# Editing a nanobody against a bacterial DUF1292 domain-containing protein

This site on a bacterial DUF1292 domain-containing protein mixes oily and aromatic side chains with acids and lysines. A binder has to cover the nonpolar surface without leaving the nearby charges short of water or a partner. All structures and binding outcomes here are computed by a model that scores the interface, and none is measured.

Target sequence: MIDKENLIILTDGKGNEIQMEFLDLIEYEGYEYVVMAEDGSDEVVIMEQVPNADGTTATYNDVLNDEVINRVFDIFKEKYK

Starting nanobody: QVQLQESGGGLVAAGGSLRLSCAASGNDFIIIISGWYRQAPGKERELVASIFGPDETKYADSVKGRFTISRDNAKNTVYLAMASLKPEDTAVYYCAARVVEFISDTQGRYRLRDYWGQGTQVTVSS

Numbering runs sequentially along each chain, not by an antibody scheme, and residues belong to the nanobody unless marked as the target's. Each round edits the template, the best design so far.

## Round 1: I30V/I103P

What do a shorter CDR1 side chain and a CDR3 proline do? Predicted binding is unchanged, and the template stays. V30 keeps I30's packing on target K77 and Y80 but loses target F76. Position 103 makes no lasting contact either way.

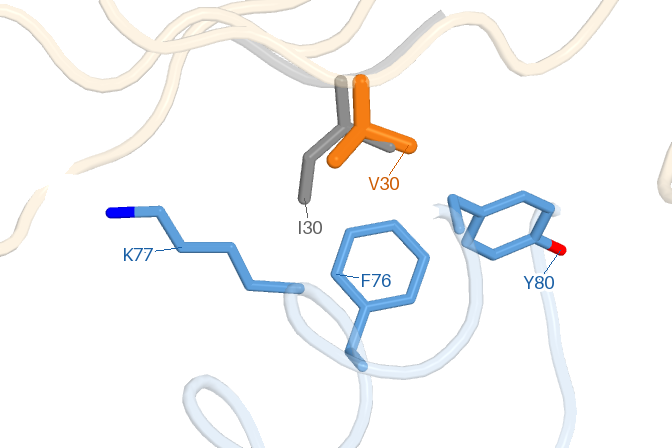
I30V, with the old side chain gray, the new one orange and target F76, K77 and Y80 blue. Here and below, any dashes link polar atoms that lie close in one sampled model; the text goes by what most predictions agree on, which may be fewer bonds.

## Round 2: A97P

How does proline fare early in CDR3? Predicted affinity holds level, and the edit is dropped. A97 only grazes target I2. With proline, A96 and D114 leave that residue, perhaps offset by I32 reaching target L23 and N73 packing on target Y80.

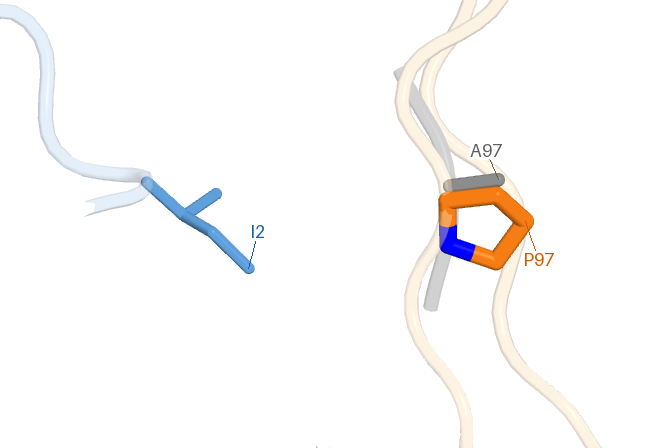
A97P beside target I2.

## Round 3: L112W

What if this CDR3 leucine becomes tryptophan? Predicted affinity falls sharply, so leucine stays. L112 rests against target L23 and shares a backbone hydrogen bond with target D42. The variant cannot be placed reliably, so crowding by the large indole is only a plausible explanation.

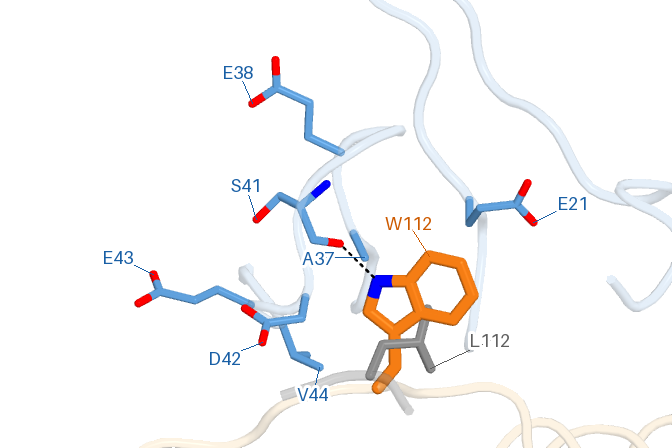
L112W among target E21, A37, D42 and V44.

## Round 4: Y110W

And tryptophan in place of a CDR3 tyrosine? The design ties with the template, which stands. W110 keeps the backbone hydrogen bond to target V44 and the packing on target V44 and F73. Tyrosine's contacts with target K77 disappear, while R109 gains target E43.

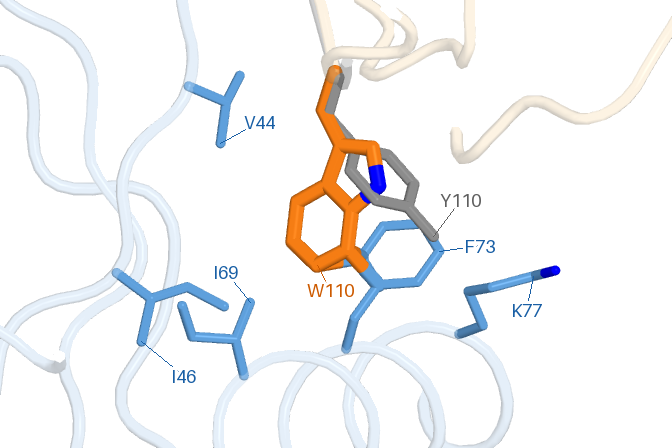
Y110W with target V44, F73 and K77.

## Round 5: R111A/L112F

What comes of shrinking one CDR3 residue and enlarging the next? Predicted binding is reduced, and both edits are discarded. F112 keeps leucine's contacts and adds target A37, but alanine gives up R111's packing and salt bridge with target D42.

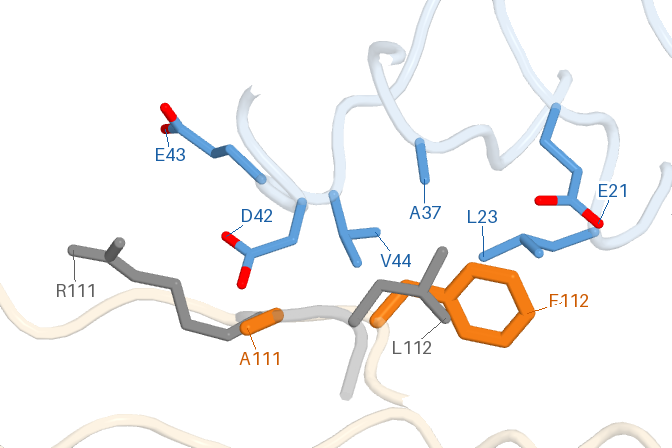
R111A/L112F near target L23, A37 and D42.

## Round 6: I32L/L112N

How do leucine in CDR1 and asparagine in CDR3 combine? The pair is far inferior by the score and is rejected. In the template, I32 lies against target F76 and Y80, and L112 against target L23. No dependable structure emerges for the variant. A polar amide may suit that oily surface poorly, but either edit could be responsible.

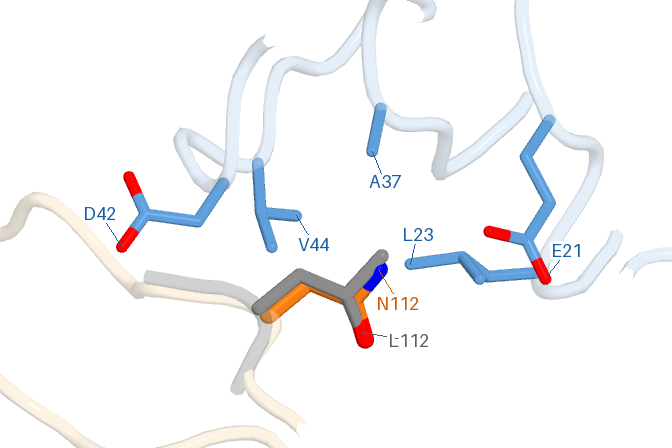
L112N near target L23, A37 and D42.

## Round 7: R111Y/L112F

What about two adjacent aromatic rings in CDR3? Predicted binding is unchanged, as is the template. Y111 trades the salt bridge to target D42 for packing on target E43, and F112 again adds target A37. Only position 111 differs from round 5, suggesting that tyrosine's packing compensates where alanine cannot.

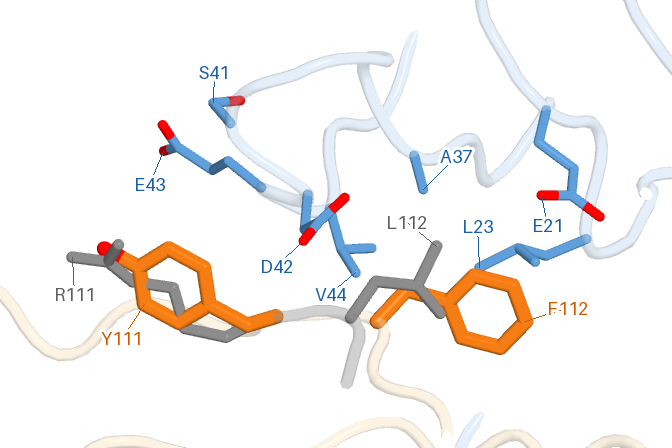
R111Y/L112F with target L23, A37, D42 and E43.

## Round 8: R98L/D114P

What follows from removing two CDR3 charges? Predicted affinity falls, and neither edit is kept. L98 lacks arginine's salt bridge to target E21, and positions 98, 114 and 116 all stop packing on target I2, although Y37 reaches it. Y110 also loses target K77. Any of these losses may contribute.

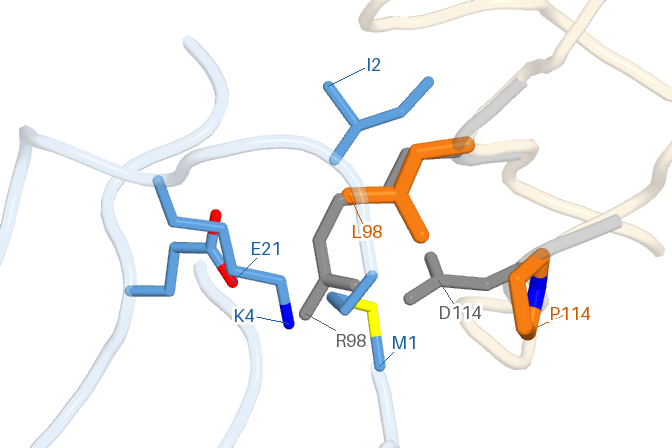
R98L/D114P with target M1, I2, K4 and E21.

## Round 9: A96L/Y110F

How does CDR3 respond to added bulk and a deleted hydroxyl? Predicted binding is reduced, so the template stands. L96 loses alanine's contact with target I2, which D114 and W116 also leave. F110 retains target V44 and F73 but loses target K77, having no hydroxyl for that hydrogen bond.

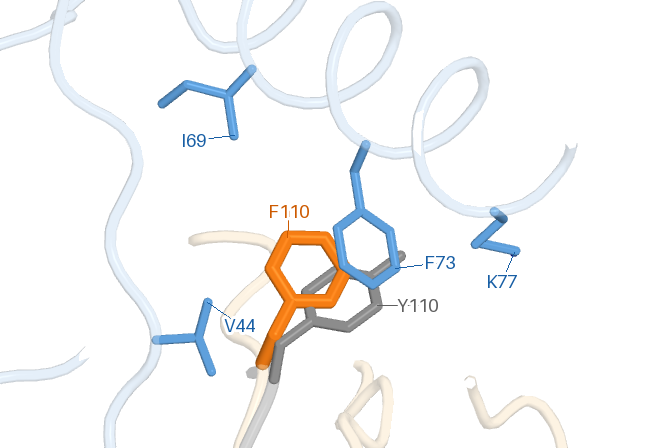
Y110F with target V44, F73 and K77.

## Round 10: I30V/I33Y

What if two CDR1 isoleucines become valine and tyrosine? Predicted affinity rises, making this the new template. V30 keeps target F76, K77 and Y80, while Y33 settles against target I2, which I33 only brushed. I32 also gains target L23. The ring's longer reach is a likely reason, though I33Y is never tested alone.

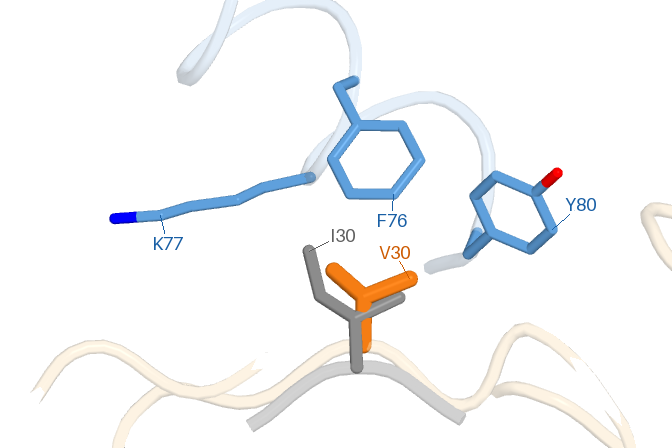
I30V against target F76, K77 and Y80.

## Round 11: I31P/R113Y

What do a CDR1 proline and a CDR3 tyrosine bring? Predicted affinity hardly moves, and neither is retained. P31 sits more fully against target Y80 than isoleucine does, but positions 111 and 113 both lose salt bridges to target D42. The effects may cancel.

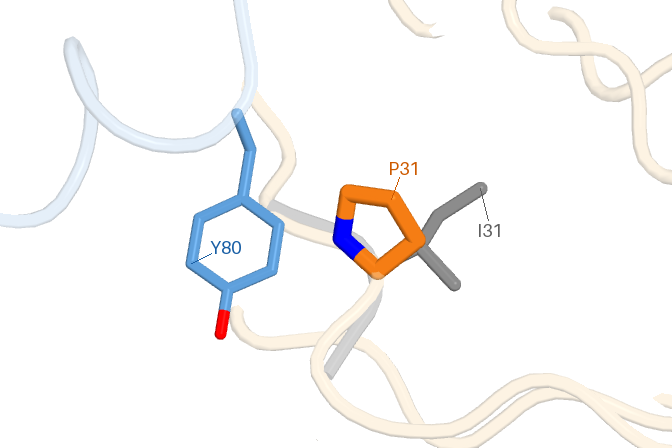
I31P beside target Y80.

## Round 12: V100I/Y110F

How do two conservative CDR3 swaps fare? Predicted binding is greatly reduced, and both are dropped. I100 touches target V44 and F76 as valine does, F110 loses target K77, and F52 leaves target F22. These contacts do not explain so large a fall, since round 4 loses target K77 at no net cost.

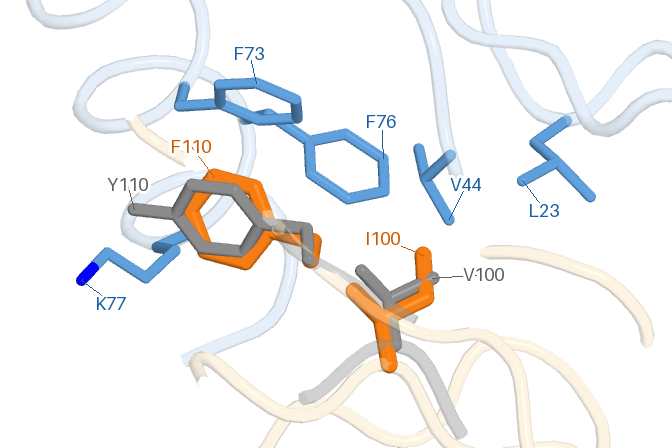
V100I/Y110F among target V44, F73, F76 and K77.

## Round 13: I31V/L112S

What happens with smaller side chains in CDR1 and CDR3? The result is inferior by the score and is set aside. V31, like isoleucine, skims target Y80. S112 keeps the backbone bond to target D42 but loses leucine's packing on target L23 and A37, probably the main cost. R111's salt bridge also goes.

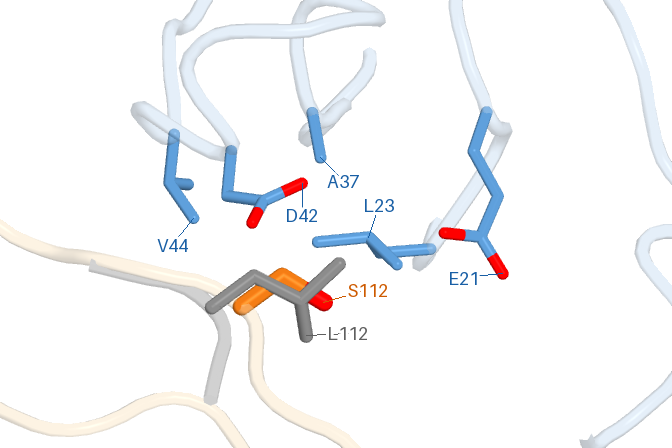
L112S near target L23, A37 and D42.

## Round 14: P54L

What if a CDR2 proline becomes leucine? Predicted binding is improved, and L54 enters the template. Proline contacts only target Y80, whereas leucine also reaches target K79. The gain belongs to this single edit and may come from covering the lysine's hydrocarbon stem or freeing the loop's backbone.

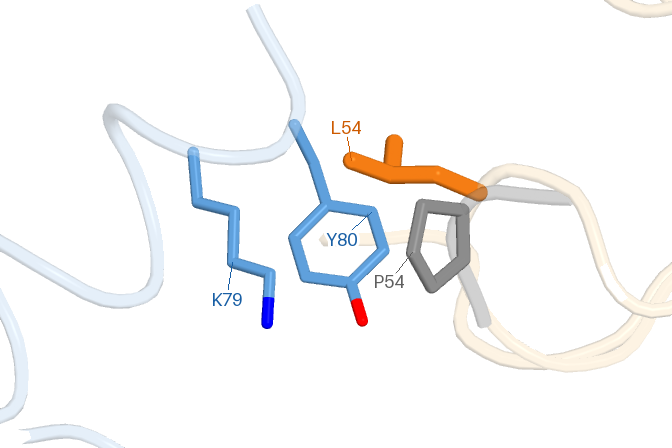
P54L beside target K79 and Y80.

## Round 15: D28Q/Y33F

How does CDR1 fare without a charge and a hydroxyl? Predicted binding is unchanged, and the template remains. Q28 loses the salt bridge to target K77, while F33 keeps target I2 but leaves target E5. Neither lost contact appears essential.

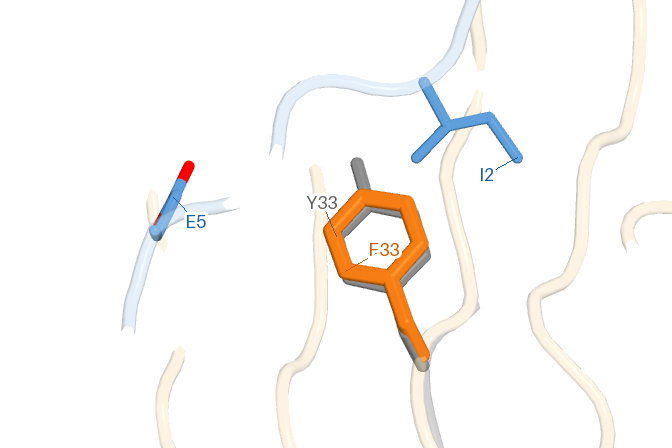
Y33F with target I2 and E5.

## Round 16: I32V/R98K

What do like-for-like swaps in CDR1 and CDR3 do? Predicted affinity stays level, so neither carries forward. V32 keeps target F76 but loses target L23 and Y80. K98 preserves the salt bridge to target E21 and adds a hydrogen bond to the backbone of target I2, possibly compensating.

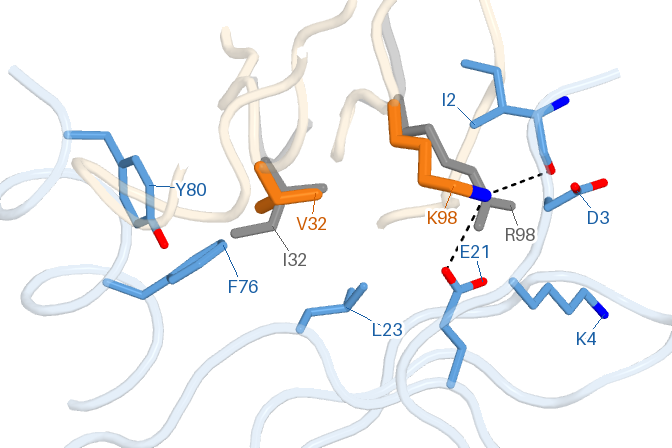
I32V/R98K with target I2, E21, L23, F76 and Y80.

## Round 17: I32L/L54S

What about leucine in CDR1 with serine in CDR2? Predicted affinity falls steeply, and the template stays. L32 keeps isoleucine's partners, but small, polar S54 loses target K79 and Y80. F52 also leaves target F22 and L23, and V30 leaves target F76, suggesting a wider loosening that either edit might cause.

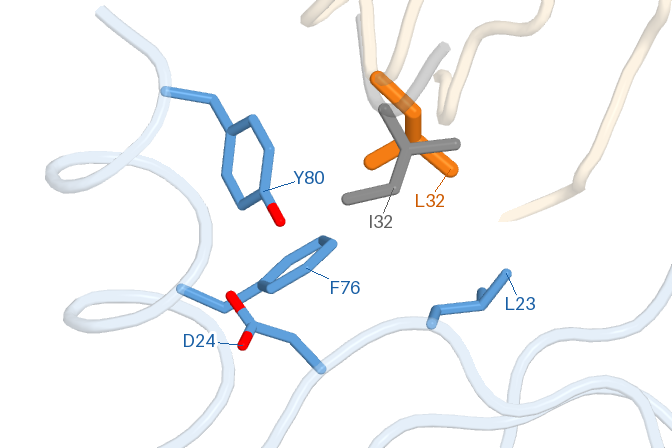
I32L among target L23, F76 and Y80.

## Round 18: G53R/F102P

What do a CDR2 arginine and a CDR3 proline change? The design is superior by the score and becomes the template. Glycine scarcely meets target Y80, while R53 lies against target F22, D24 and Y80 and forms a salt bridge with that aspartate. This probably outweighs repulsion from nearby target K79. Position 102 has no stable contact either way, but proline could contribute by shaping the loop, where I103 now meets target E43.

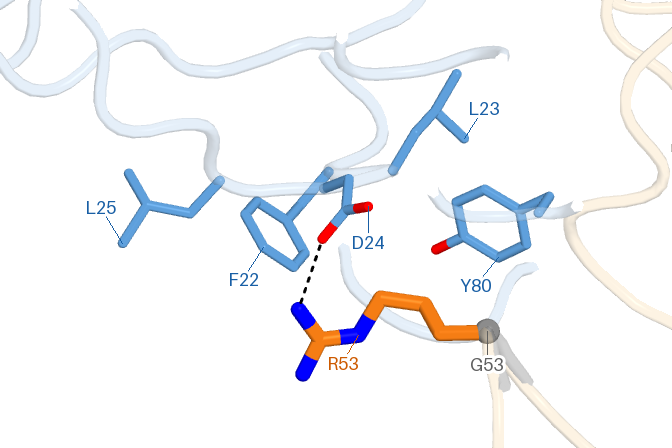
G53R with target F22, D24 and Y80.

## Round 19: F52N/L112Y

What if CDR2 gives up a ring and CDR3 receives one? Predicted binding is sharply reduced, and both edits are rejected. N52 loses phenylalanine's packing on target F22 and L23. Y112 also leaves target L23, despite gaining target V44 and a hydrogen bond to target K4. New polar contacts seem not to repay the lost nonpolar cover.

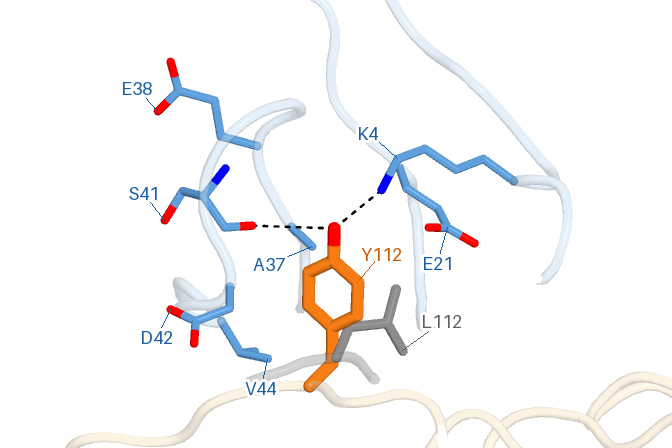
L112Y near target K4, A37, D42 and V44.

## The resulting design

The best design comes from round 18 and carries I30V/I33Y/G53R/P54L/F102P. Its predicted binding is greatly improved over the start, and its interface is modelled with confidence.

Final nanobody: QVQLQESGGGLVAAGGSLRLSCAASGNDFVIIYSGWYRQAPGKERELVASIFRLDETKYADSVKGRFTISRDNAKNTVYLAMASLKPEDTAVYYCAARVVEPISDTQGRYRLRDYWGQGTQVTVSS

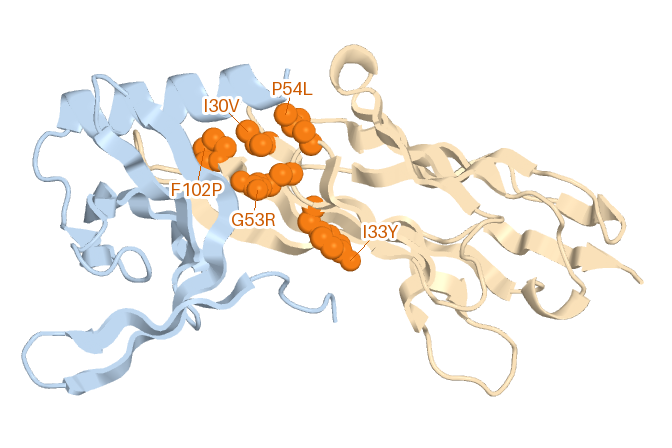
The final complex, with the target pale blue, the nanobody pale orange and side chains that differ from the start as orange spheres.

## What this target wants

The predictions favor nonpolar cover over target F22, L23, V44, F76 and Y80, supplied by aliphatic residues at 30, 32, 54, 100 and 112 and phenylalanine at 52. They also favor an aromatic ring at 33, joining A96, D114 and W116 around target I2.

Positive side chains suit position 53, facing target D24, and position 98, facing target E21. Positions 110 and 112 bond backbone to backbone with target V44 and D42, and tyrosine or tryptophan serves at 110. Salt bridges from 28, 111 and 113 appear replaceable.

The predictions disfavor tryptophan at 112. On the less certain evidence of paired edits, they also disfavor polar residues at 52, 54 and 112, leucine at 32, phenylalanine at 110, alanine at 111, and changes that pull CDR3 away from target I2.